The target was a glycoside hydrolase family protein from Helicobacter pylori.

Target sequence: MLCLSRLILAASFLIVDSEGFSPSIYTDYTDKTGHPTIGYGYNLSVYSYESKRITKPQAYGLLTDILKENHKALLSYGWYKNLDAMRRMVILDLSYNLGLSGLFKFKQFIKGYRG

Starting nanobody (VHH), numbered sequentially: EVQLVESGGGVVQPGGSLRLSCAASGFTYSVLLMYWYRQAAGIERELIASILGRYLTLYVDSVKGRFTISRDNSENTMYLQMNSLRAEDTGLYYCARPKTNPGGRGGRTAGSLDYWGQGTLVTVSS

All structures were predicted, and the binding outcomes were computed from them rather than measured.

The first step applied Y55F/T100P to the starting design, the initial template, and the variant was predicted to bind more loosely. Binder Y55 in CDR2 had rested against target Q58 and G61, and binder T100 in CDR3 against target L100. The variant could not be placed reliably, so the loss of the tyrosine hydroxyl and the stiffening of CDR3 both remained possible causes.

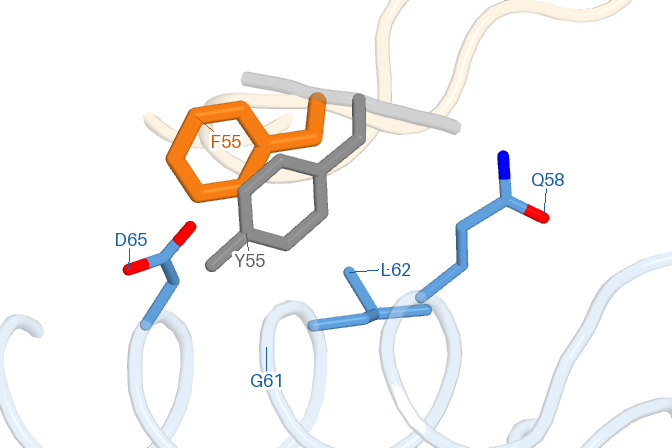
Y55F laid onto the template's pose, with the old side chain in gray, the new one in orange and target Q58, G61, L62 and D65 in blue. Dashes in these pictures mark polar contacts in a single prediction; the description keeps to bonds found in a majority of the models.

Predicted binding deteriorated after L52E/G107A. Binder L52 had packed against target Y42 and L62, while binder G107 had only grazed target N43, N97 and L98. No dependable pose emerged, but a carboxylate would probably be costly to bury against an aromatic ring and a leucine.

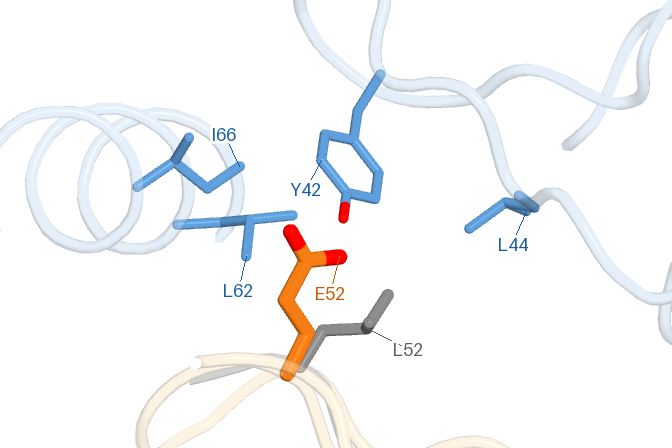
L52E laid onto the template's pose, among target Y42, L44, L62 and I66.

With L52W/Y59W, the modelled complex seemed more loosely bound. Binder Y59 had made only marginal contact with target Y49, and the variant's contacts were uncertain. Tryptophan kept position 52 hydrophobic but may have been too bulky for the space beside target Y42 and L62.

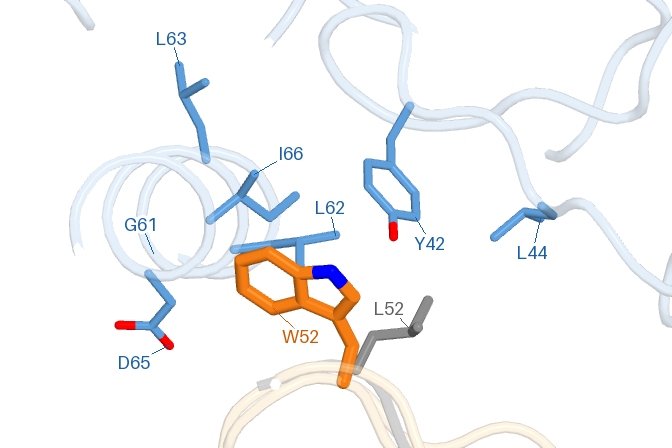
L52W laid onto the template's pose, with nearby target residues including Y42, L44, L62 and I66.

The predicted consequence of L32N/L56I was weakened binding. Binder L32 in CDR1 had lain against target D65 and I66, and binder L56 against target I38 and K52. A polar amide at one site or earlier branching at the other could have disturbed this packing, although no reliable pose showed either effect.

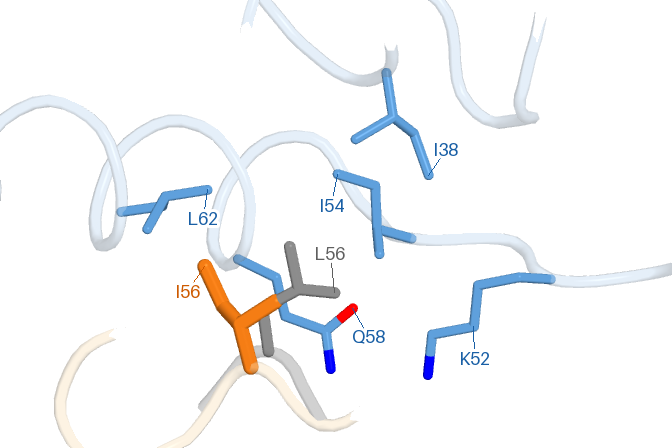
L56I laid onto the template's pose, near target I38, K52, I54, Q58 and L62.

The G106A/A110L variant was predicted to bind more tightly and became the template. Binder A106 brushed target N97, as the glycine had. Binder position 110, previously without a stable partner, now just reached target K105, while binder L58 lost its packing against target Y49. These small changes did not explain the gain, and neither mutation was tested alone.

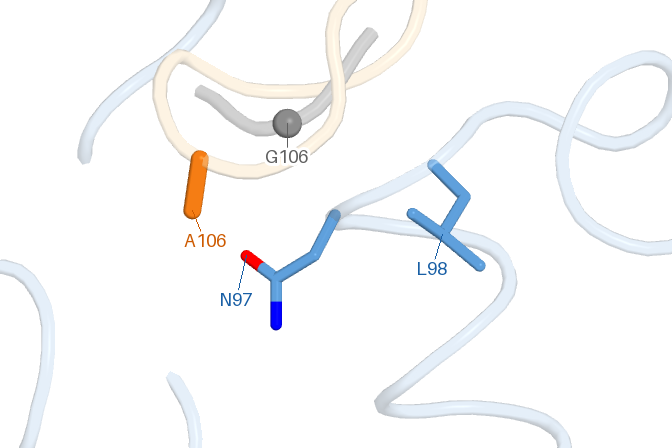
G106A beside target N97 and L98.

Computed binding deteriorated sharply after Y35F/L58D. In the new template, binder Y35 lay against target V46, and binder L58 against target I25, E50 and K52. The variant had no trustworthy pose. Aspartate would have removed nonpolar surface and brought a negative charge near target E50, a plausible penalty that could not be separated from the loss of the Y35 hydroxyl.

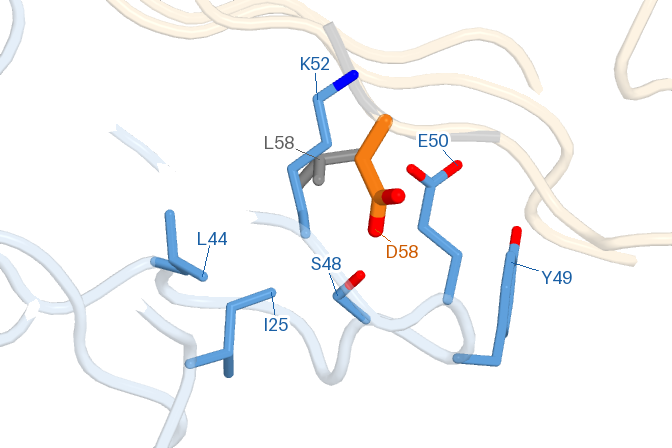
L58D laid onto the template's pose, with nearby target residues including I25, Y49, E50 and K52.

With L32Y/G107F, the predicted complex seemed more loosely bound. Binder Y32 kept none of the leucine's steady packing against target D65 and I66. Binder F107 leaned on target L98, replacing the glycine's backbone hydrogen bond to target N97. Binder V31 and R105 gained packing, but binder Y29 lost its contacts with target A73, Y77 and L100, suggesting that CDR1 had been partly unseated.

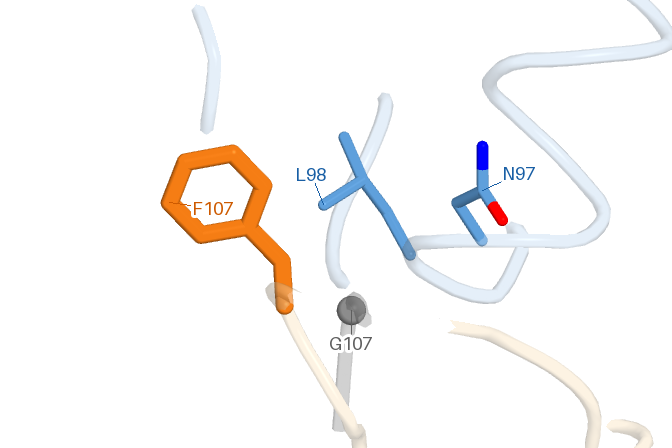
G107F beside target N97 and L98.

L33D/G107P preserved predicted binding at about the same level, and the template was retained. Binder position 33 exchanged packing against target L44 for a hydrogen bond to target Y42, while binder P107 met target D31 in place of the backbone bond to target N97. The pose shifted, bringing binder L32 to target E69 and binder S50 to target Y49, but costing contacts at binder Y35, L52 and Y55. Gains and losses appeared to cancel.

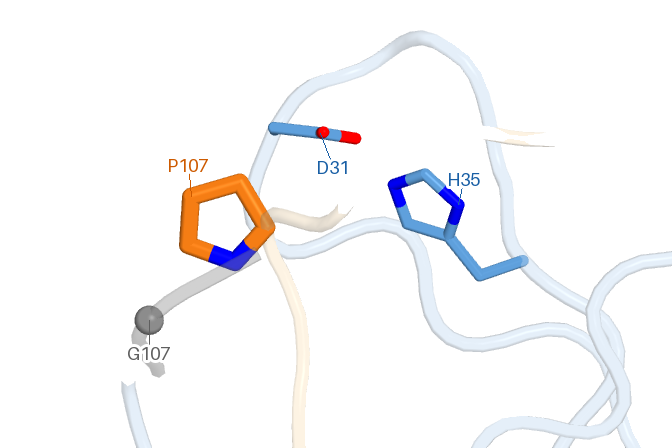
G107P near target D31 and H35, with the old binder laid onto the new pose.

The Y59S/G107I variant was expected to bind more loosely. The template had backbone hydrogen bonds from binder Y59 to target E50 and from binder G107 to target N97. Their fate was unclear because the variant's placement was uncertain, but a branched isoleucine may not have suited the loop conformation available to glycine.

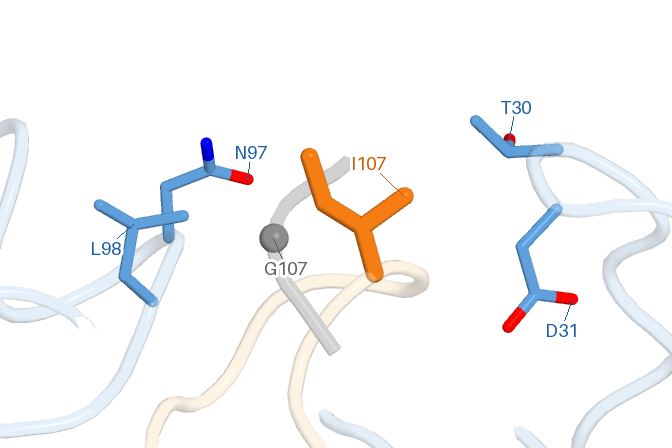
G107I near target T30, D31, N97 and L98.

Modelled binding deteriorated greatly after L58Y/G103S. The step put a larger ring where binder L58 had fitted against target I25, E50 and K52. It also added a side chain at binder G103, which had skimmed target N43 and the stretch from Y96 to G99. Crowding was possible at either site, but no reliable pose confirmed it.

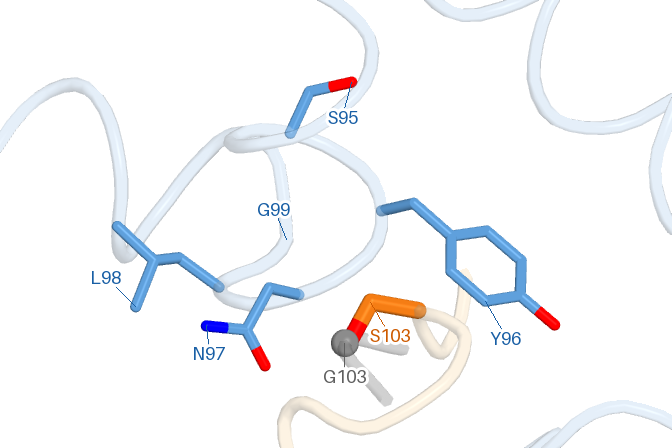
G103S beside target S95, Y96, N97, L98 and G99.

With G103S/G107R, the computed complex seemed more loosely bound. Binder S103 packed against target Y96, but binder R107 only grazed target D31 and lacked the glycine's bond to target N97. Hydrogen bonds from binder Y29, T100 and G104 to target Y77, S101 and N97, respectively, also disappeared. The decline was milder than in the previous step, hinting that L58Y had contributed there.

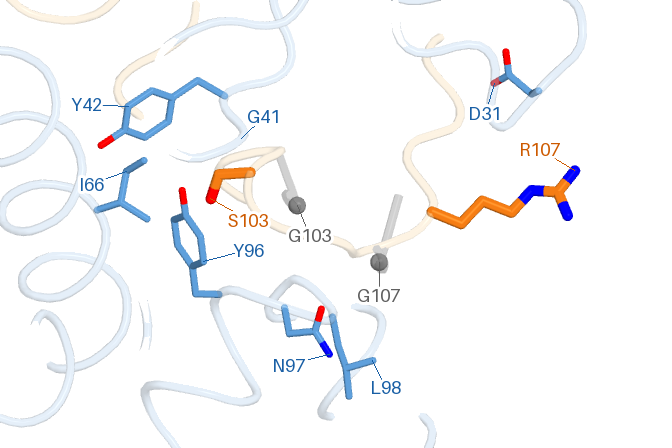
G103S/G107R with nearby target residues including D31, Y96, N97 and L98.

The predicted consequence of L33S/R54G was greatly weakened binding. Binder L33 had packed against target L44, and binder R54 had formed a salt bridge with target D65. The variant could not be positioned with confidence. Shortening both side chains presumably removed a hydrophobic contact and a charge pair with little in return.

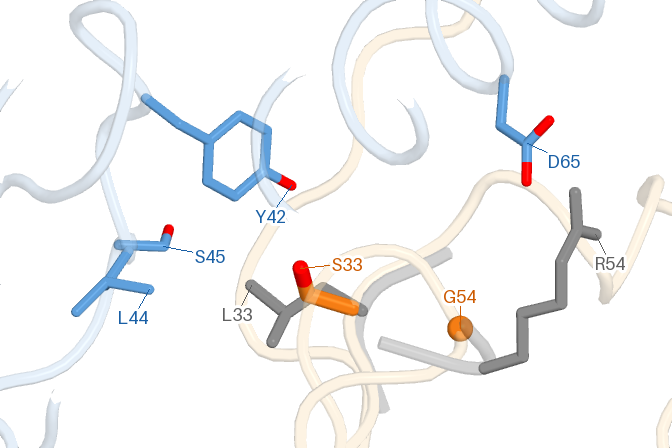
L33S/R54G laid onto the template's pose, near target Y42, L44, S45 and D65.

The Y35L/Y55M variant was predicted to bind far more loosely. Binder Y35 had covered target V46, while binder Y55 had lain along target Q58, G61, L62 and D65, hydrogen bonding to D65 and to the G61 backbone. No dependable pose was obtained, but neither replacement offered a flat ring, and methionine had no hydroxyl for such bonds.

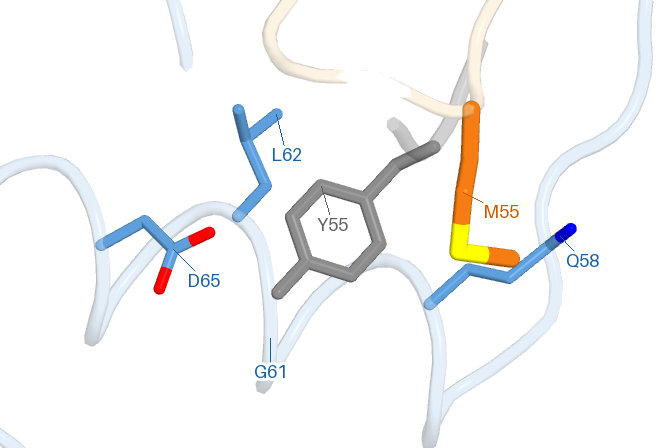
Y55M laid onto the template's pose, beside target Q58, G61, L62 and D65.

Predicted binding deteriorated severely after Y59R/G104N. Both binder positions had formed backbone hydrogen bonds, Y59 with target E50 and G104 with target Y96 and N97. The variant's contacts were unresolved. The close approach of the main chains at position 104 may have required glycine, although the arginine could also have been responsible.

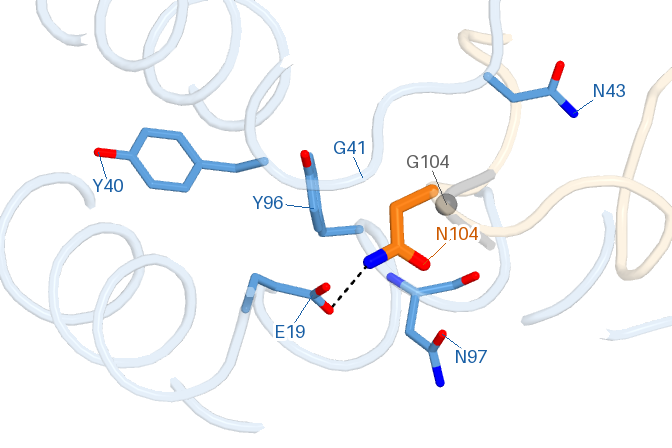
G104N among target E19, Y40, G41, N43, Y96 and N97.

With L33D/T100E, the modelled complex seemed far more tightly bound, and this variant became the template. Binder D33 gave up the leucine's contact with target L44 to pack against and hydrogen bond with target Y42. Binder T100 had touched target L100 and bonded to target S101; E100 kept a bond to S101 and also engaged the backbone of both residues. A carboxylate suits the free amide groups at the start of a helix, which may explain this fit.

The pose shifted as well. Binder L32 gained contact with target E69 and binder Y35 with target S45, while binder L52 left target Y42 and L62. Because L33D had given no net gain alongside G107P, T100E was a plausible contributor, but the proline might have masked a benefit from D33, so the credit belonged to the pair.

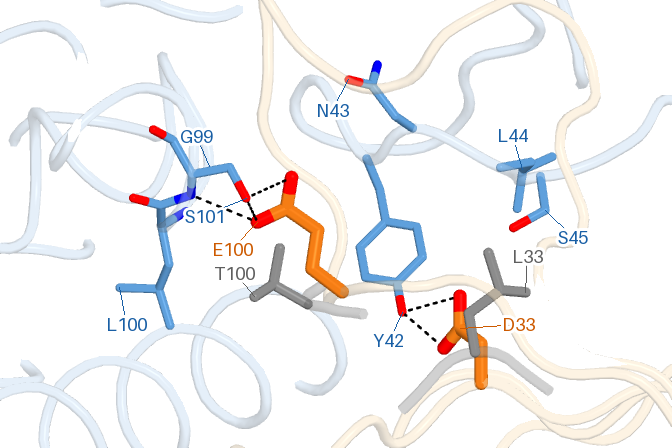
L33D/T100E with nearby target residues including Y42, L44, L100 and S101.

L56I/P102Y weakened predicted binding. Binder I56 retained the leucine's contacts with target I54, Q58 and L62. Binder P102 had nestled against target Y42, N43 and I66, whereas Y102 met target G99 and made a backbone bond to target N43. Further backbone bonds formed, but binder Y29 lost target Y77 and F104, and binder L32 lost target E69. These packing and CDR1 losses apparently outweighed the new bonds.

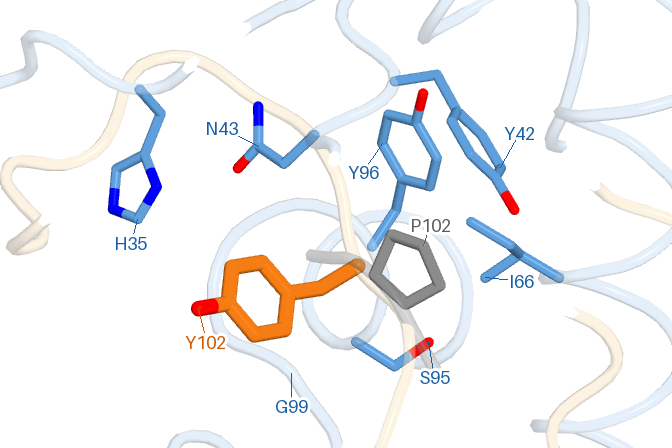
P102Y with nearby target residues including Y42, N43, I66 and G99.

The R54N/L110P variant was predicted to bind more loosely. Binder N54 stayed on target D65 and added a hydrogen bond there. It avoided the arginine's proximity to the like-charged target K72 but lost the salt bridge to target E69. Binder P110 kept the leucine's contact with target T33 but not H35. New contacts formed around target E50, yet binder Y29 and L113 lost target F104 and S45, respectively, and the exchange appeared unfavorable.

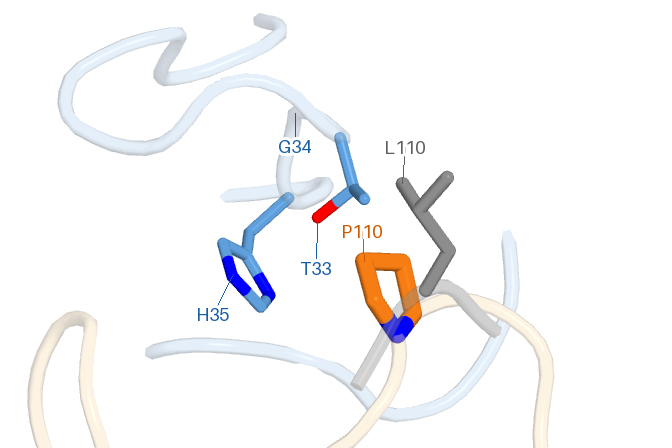
L110P beside target T33, G34 and H35.

The best design in the series carried L33D/T100E/G106A/A110L. Its predicted binding ranked far above that of the start, and its interface was modelled with moderate confidence.

Final sequence: EVQLVESGGGVVQPGGSLRLSCAASGFTYSVLDMYWYRQAAGIERELIASILGRYLTLYVDSVKGRFTISRDNSENTMYLQMNSLRAEDTGLYYCARPKENPGGRAGRTLGSLDYWGQGTLVTVSS

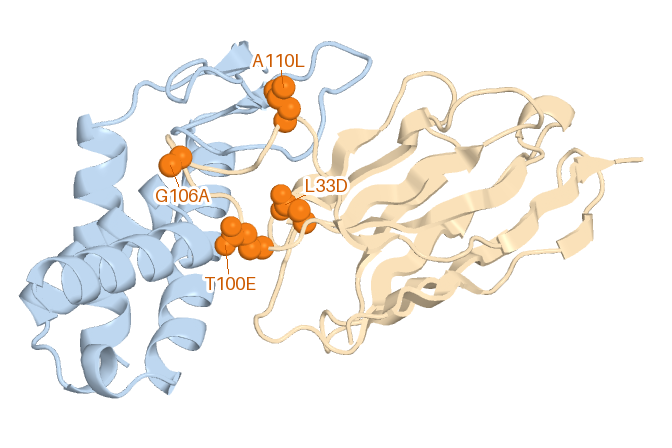
The whole final complex, with the target in pale blue, the binder in pale orange and the side chains that differ from the start as orange spheres.

The predictions favored a binder with carboxylates at positions 33 and 100, the first facing target Y42 and the second the backbone of target L100 and S101. They also favored A106 together with L110, which finally lay against target T33 and H35. Aromatic and aliphatic side chains carried much of the remaining interface: binder Y29 on target A73, L100 and F104, binder L32 on target D65 and E69, and binder Y35 on target S45 and V46. Binder leucines 52, 56 and 58 covered target L44, L62 and K52, respectively, and binder R54 supplied a positive charge beside target D65 and E69. In CDR3, the preferred arrangement kept a compact P102 and a G104 that paired its backbone with target Y96 and N97.

Since mutations always came in pairs, the changes to avoid remained inferences. The predictions disfavored variants with acidic or bulky aromatic residues at binder positions 52 and 58, and those that replaced L32, Y35, R54, Y55 or Y59. They also disfavored enlarging binder positions 102 to 104, and no replacement of G107 came with a gain. Added contacts did not pay off when binder Y29 lost its own.